Researcher: The target is a winged helix-turn-helix transcriptional regulator from Actinomycetota: MDALQVIAEPRRRQILSLIWDRELPAAEIAAEFDVTFGAVSQHLAVLREAEFVSVRKDGNKRYYRADQDRLAPFKDVLEAMWGAALRELADNIESDEGTA

The starting design is an 86-residue minibinder: NSKKEEKRKEYKKELKKILKEALKIAKKKGEDMIELIATMLLDAEDVSDEELKAALKVIEKYIDEAPEELRKALKKVIKAIKKILQ

Here is the predicted structure of the unmutated complex.
């Protein structure tokens, strides 16, 4: 599977966004999404095989982090679009303040 | 203004049509950055103004070195985005 096919999947991009600047175990990644642990594990396996994530073992836990160097050709596009989505989300939270 | 909001929805439908054409050409030409941005915009259920502004900056970075067929399609994408943002 080529690099673009790996990151064309929206769920895998969501995972990469979550672990872009931090590392998380698979269970915590699954908790952030409304999907099963098994579905997250399958996506992480694809990402690891493509070398887009690195894994650090600490005791019995594995911590996943995006490998930004391996994603370098796509990094600027991903960060630009994720930044735009975060700014839009922040605006929507402020506009909802009257619903309580 | 609900009439302005309906017009924006129409422009976004037009943008998606133009993006699908650009995506097809980007895949054919092996232009990975354009393929990625078109895919991300098409995956958005309701693309935001911030996402459209970010997409313009990315497209402007790559358009001058793009193959002729893709450049023509990208000029249409730029026009469609600017229509939404005006």
């Amino acid at each position: 599977m080529d690099a673009l096919q790996v990151i064309a999947e929206p769920r895998r991009r969501q995972i990469l966004s979550l672990i872009w600047d931090r590392e998380l175990p698979a269970a915590e990644i699954a908790a952030e999404f409304d999907v099963t642990f098994g579905a997250v594990s399958q996506h992480l396996a694809v990402l690891r095989e493509a070398e887009f994530v690195s894994v650090r073992k600490d005791g019995n836990k594995r911590y996943y982090r995006a490998d930004q160097d391996r994603l370098a050709p796509f990094k600027d596009v991903l960060e630009a679009m994720w930044g735009a989505a975060l700014r839009e989300l922040a605006d929507n939270i402020e506009s909802d303040e009257g619903t309580a | 203004n609900s009439k302005k909001e309906e017009k924006r929805k129409e422009y976004k439908k037009e943008l998606k049509k133009i993006l699908k054409e650009a995506l097809k050409i980007a895949k054919k030409k092996g232009e990975d950055m354009i393929e990625l941005i078109a895919t991300m915009l098409l995956d958005a259920e309701d693309v935001s103004d911030e996402e459209l502004k970010a997409a313009l900056k990315v497209i402007e970075k790559y358009i001058d070195e793009a193959p002729e067929e893709l450049r023509k399609a990208l000029k249409k994408v730029i026009k469609a985005i600017k229509k939404i943002l005006q």

Where do they meet?

Modeller: The structures and binding outcomes here all come from computation, not measurement. The binder's second helix lays M33, L36, I37 and M40 across a hydrophobic patch formed by the target's L4, I7, F74, V77, L78 and M81. Binder D43 forms a salt bridge with target R13, and E50, in the binder's third helix, forms another with target R87.

Researcher: Is E35L together with L36Y bad news for binding?

Modeller: Yes, predicted binding is far worse. In the second helix, E35 rests against target L4, while L36 sits among the target's L4, I7, F74, V77 and L78. The edited binder cannot be placed with confidence. Tyrosine may be too bulky there, but this step cannot separate the two edits. The starting design remains the parent sequence, on which the next edit is made.

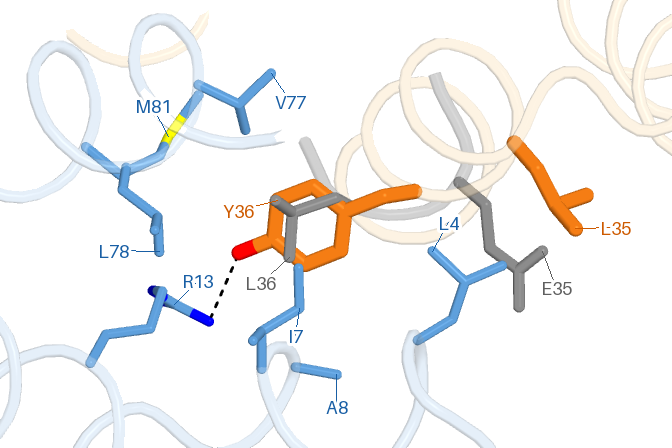
E35L and L36Y near target L4, I7 and V77, with old side chains gray, new ones orange and target residues blue. Throughout, dashed lines are the polar contacts of just the one model drawn; the text follows the consensus of the predictions, so the two can differ.

Researcher: Tighter or looser binding after M40I?

Modeller: Tighter, in the prediction. This second-helix position still touches target R13 and M81, and exchanges L78 for A8. Some neighbouring contacts disappear, including binder L36 with target L78, so the benefit may come from fit: isoleucine is hydrophobic like methionine, but shorter and less flexible. M40I joins the parent sequence.

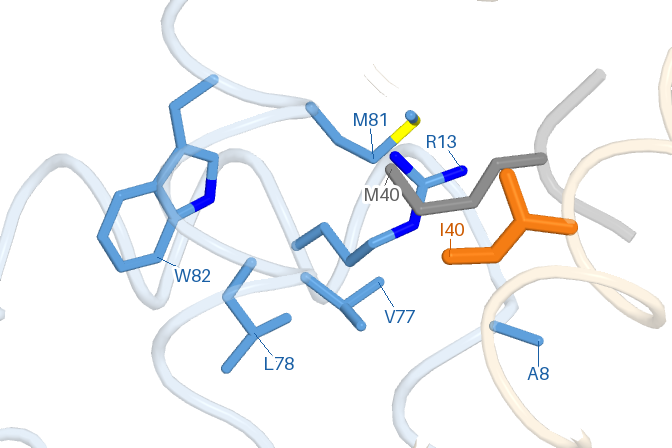
M40I beside target A8, R13, L78 and M81.

Researcher: Is binding preserved, improved, or reduced following E50W?

Modeller: Greatly improved, as modelled. The third-helix glutamate pairs with target R87 but also lies near the negatively charged D91. Tryptophan gives up that salt bridge, keeps contact with the target's A84 and R87, extends over E88 and D91, and hydrogen-bonds to D91. A broad ring and relief from charge repulsion plausibly both help. E50W is carried forward.

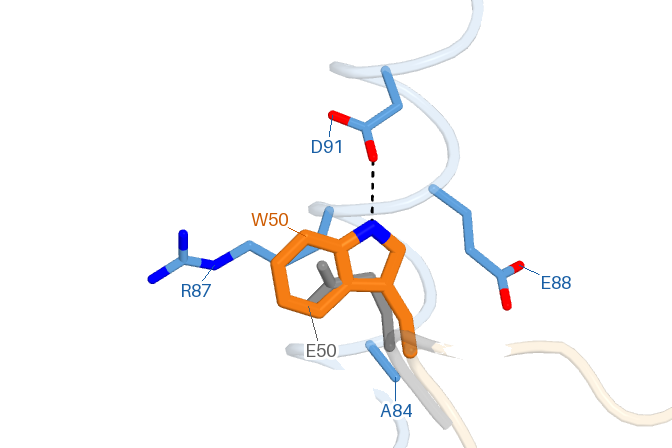
E50W beside target A84, R87, E88 and D91.

Researcher: Is W50Y bad news, then?

Modeller: No, neither good nor bad in the prediction. Tyrosine covers the same target residues and also hydrogen-bonds to D91, though binder S48 loses its hold on target E88. Either aromatic ring with a hydrogen-bond donor appears to serve. The parent sequence keeps W50.

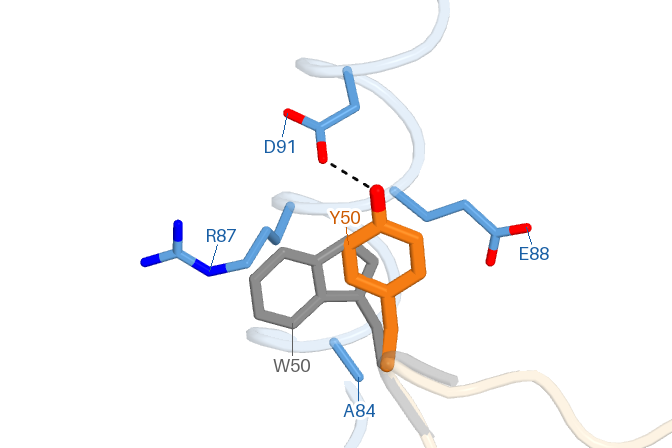
W50Y beside target A84, R87, E88 and D91.

Researcher: Tighter or looser after I40E?

Modeller: Much looser, by the prediction. I40 lies against target A8, R13 and M81, whereas the glutamate variant has no reliable docked arrangement. R13 might look like a salt-bridge partner, but putting a charge beside alanine and methionine probably costs more than pairing could repay. I40 stays.

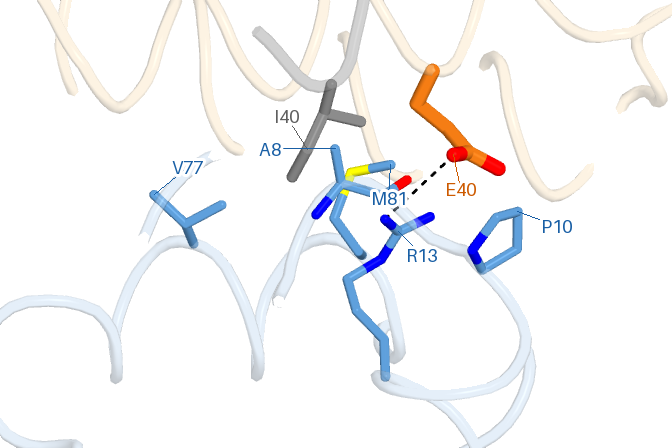
I40E near target A8, R13 and M81.

Researcher: Does L36S preserve, improve, or reduce binding?

Modeller: It sharply reduces predicted binding. Leucine reaches target I7, A8, F74 and V77, while serine reaches only V77. Binder T39 and I40 also lose touch with target A8. A small polar side chain seems to leave the middle of the hydrophobic patch unfilled, and the edit is dropped.

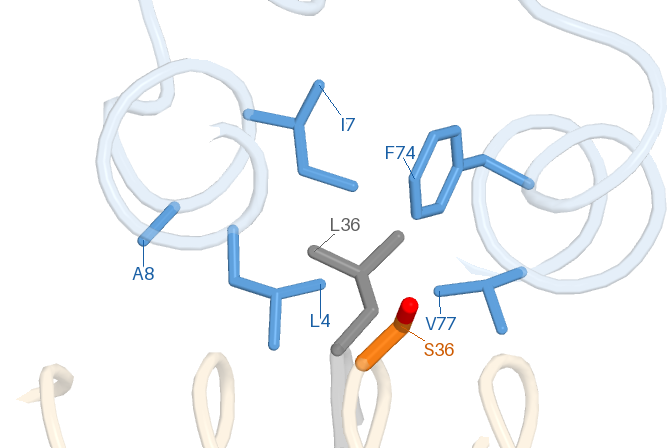
L36S among target I7, A8, F74 and V77.

Researcher: Would T39M be bad news for the binder?

Modeller: No, expected binding is about the same. This second-helix threonine touches target A8; methionine touches L4 and Q5 instead, and binder Y62 gains contact with target D76. It looks like an even trade, and the parent sequence keeps T39.

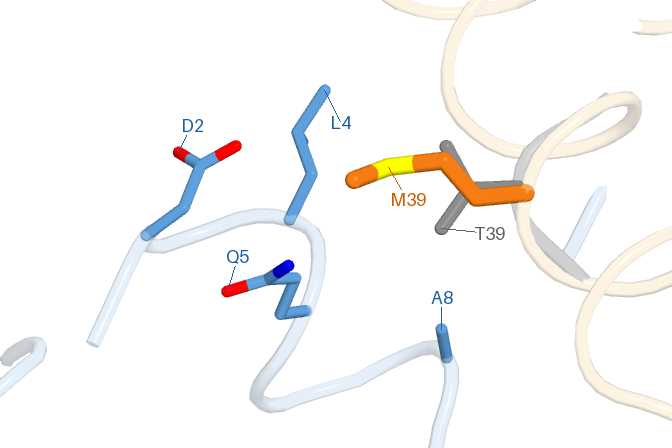
T39M near target L4, Q5 and A8.

Researcher: Tighter or looser with M33Y and A54F together?

Modeller: Far looser, as computed. In the parent sequence, second-helix M33 meets target D76 and V77, and third-helix A54 meets A80. With both enlarged, the binder's placement becomes uncertain. The rings may crowd the target's helix, though either edit could be responsible. Neither is kept.

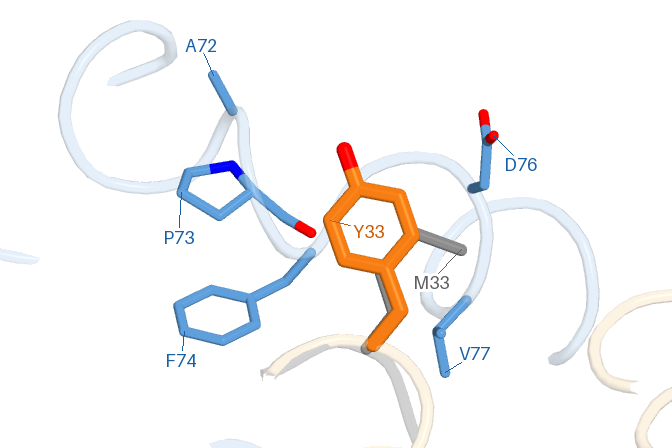
M33Y, with the variant laid onto the earlier design's pose, near target F74, D76 and V77.

Researcher: Is binding preserved, improved, or reduced following I40F?

Modeller: Heavily reduced, in the prediction. Phenylalanine keeps isoleucine's contacts with target R13 and M81 but loses A8, and binder S48 loses its hydrogen bond to target E88. Being hydrophobic is apparently not enough here, and a large flat ring may be a poor shape for the space. I40 remains.

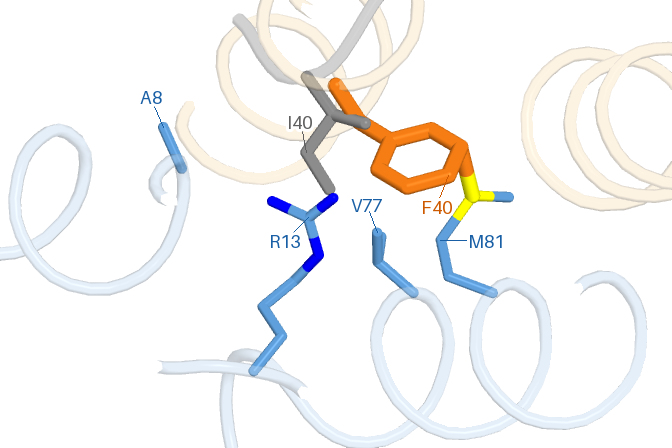
I40F beside target A8, R13 and M81.

Researcher: Is the pair E35R and I40T bad news?

Modeller: Yes, very bad news for predicted binding. E35 touches target L4 and sits near the like-charged D2, while I40 meets A8, R13 and M81. The variant gives no trustworthy arrangement to compare. Arginine could in principle complement D2, and threonine makes position 40 smaller and more polar, but their effects cannot be separated. Both are discarded.

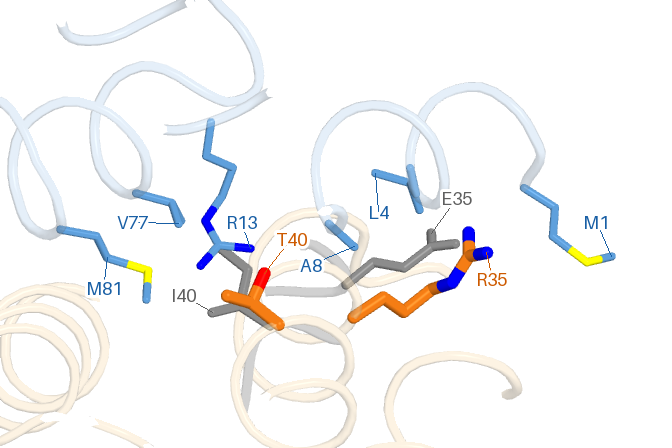
E35R and I40T near target L4, A8, R13 and M81.

Researcher: Tighter or looser after L36W?

Modeller: Much looser, as modelled. Leucine fits among target I7, A8, F74 and V77, but with tryptophan no convincing complex emerges. The likely reading is that this space cannot take so large a ring. The parent sequence is unchanged.

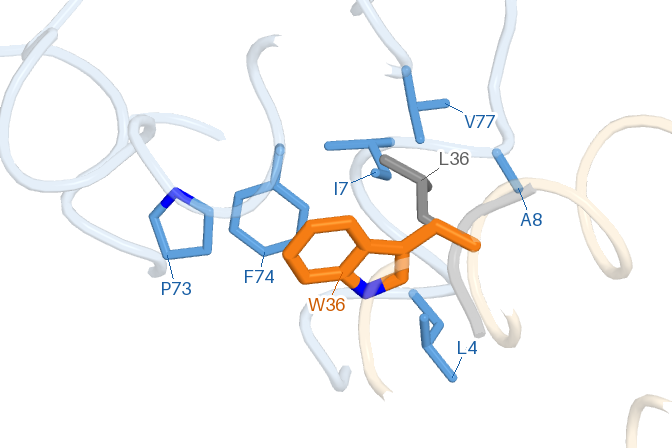
L36W among target I7, A8, F74 and V77.

Researcher: And with L36V, is binding preserved, improved, or reduced?

Modeller: Reduced, by a large predicted margin. Valine still touches target I7, F74 and V77, trading A8 for L4, so the contacts alone do not explain the drop. Perhaps leucine's particular reach and shape matter. L36 stays.

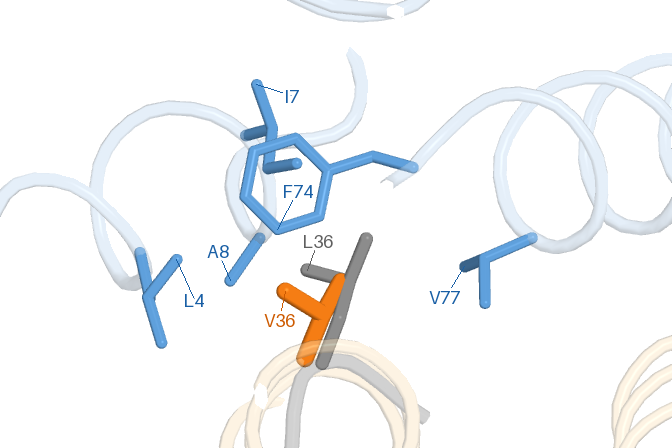
L36V among target L4, I7, A8, F74 and V77.

Researcher: Is V58H bad news for binding?

Modeller: Yes, computed binding is far weaker. V58, in the third helix, only grazes target D76, V77 and A80, yet histidine leaves the binder without a dependable placement. Light contact need not mean spare room, and a larger, more polar ring may not fit. The edit is dropped.

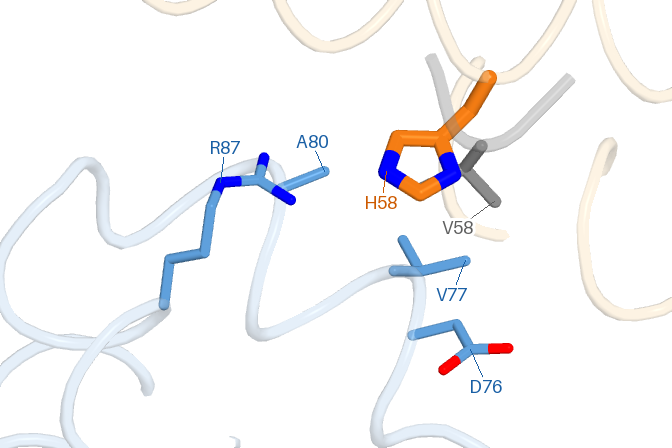
V58H near target D76, V77 and A80.

Researcher: Tighter or looser after E35Q with T39I?

Modeller: Tighter, the prediction says. Glutamine keeps the contact with target L4 while removing the negative charge near D2. Isoleucine keeps threonine's contact with target A8 and adds L4. Less repulsion and more hydrophobic coverage could each help, but neither edit appears alone, so neither gets sole credit. Both enter the parent sequence.

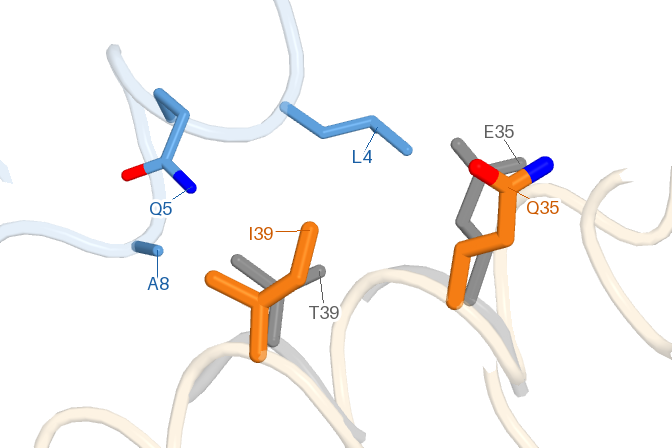
E35Q and T39I beside target L4, Q5 and A8.

Researcher: Does A55L preserve, improve, or reduce binding?

Modeller: Predicted binding is preserved. This third-helix alanine only brushes target M81, and leucine settles against it. Meanwhile, binder I40, A54 and V58 lose contact with target R13, M81 and V77, respectively. The gain and losses seem to cancel, so A55 stays.

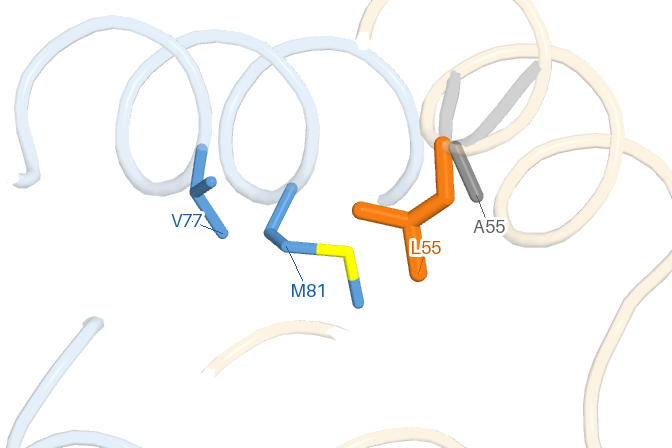
A55L near target V77 and M81.

Researcher: Is L36S combined with A54P bad news?

Modeller: Yes, modelled binding is much weaker. In the parent sequence, L36 meets target I7, A8, F74 and V77, and A54 meets A80 and M81; where the variant sits is unclear. Serine alone is very damaging in an earlier step. Proline may also disrupt the third helix, but its share is unknown. Neither edit is kept.

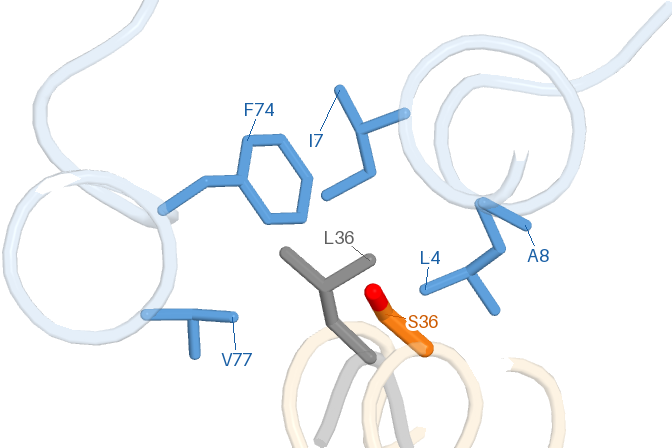
L36S near target I7, A8, F74 and V77.

Researcher: Which design comes out best overall?

Modeller: The one carrying E35Q, T39I, M40I and E50W, which has a confidently modelled interface and is predicted to bind far better than the start: NSKKEEKRKEYKKELKKILKEALKIAKKKGEDMIQLIAIILLDAEDVSDWELKAALKVIEKYIDEAPEELRKALKKVIKAIKKILQ

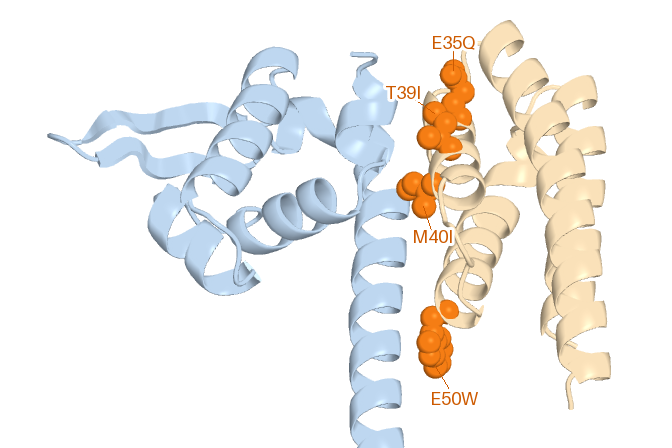
The whole final complex, with the target pale blue, the binder pale orange and the side chains that differ from the start as orange spheres.

Researcher: What does this target want from a binder?

Modeller: The predictions favor medium-sized aliphatic side chains where the binder's second helix crosses the hydrophobic patch. That means leucine at 36, against target I7, A8, F74 and V77, and isoleucine at 40, against A8, R13 and M81. Beside them, they favor neutral glutamine at 35 paired with isoleucine at 39, covering target L4. At binder position 50, they favor tryptophan or tyrosine, lying along target A84, R87 and E88 and hydrogen-bonding to D91.

They argue against serine, valine or tryptophan at binder position 36, glutamate or phenylalanine at 40, histidine at 58, and the aromatic pair M33Y and A54F. Methionine at 39 or leucine at 55 brings no predicted benefit. Overall, they favor a closely fitted hydrophobic centre, an aromatic ring at the charged edge, and neutral side chains facing the target's D2 and D91.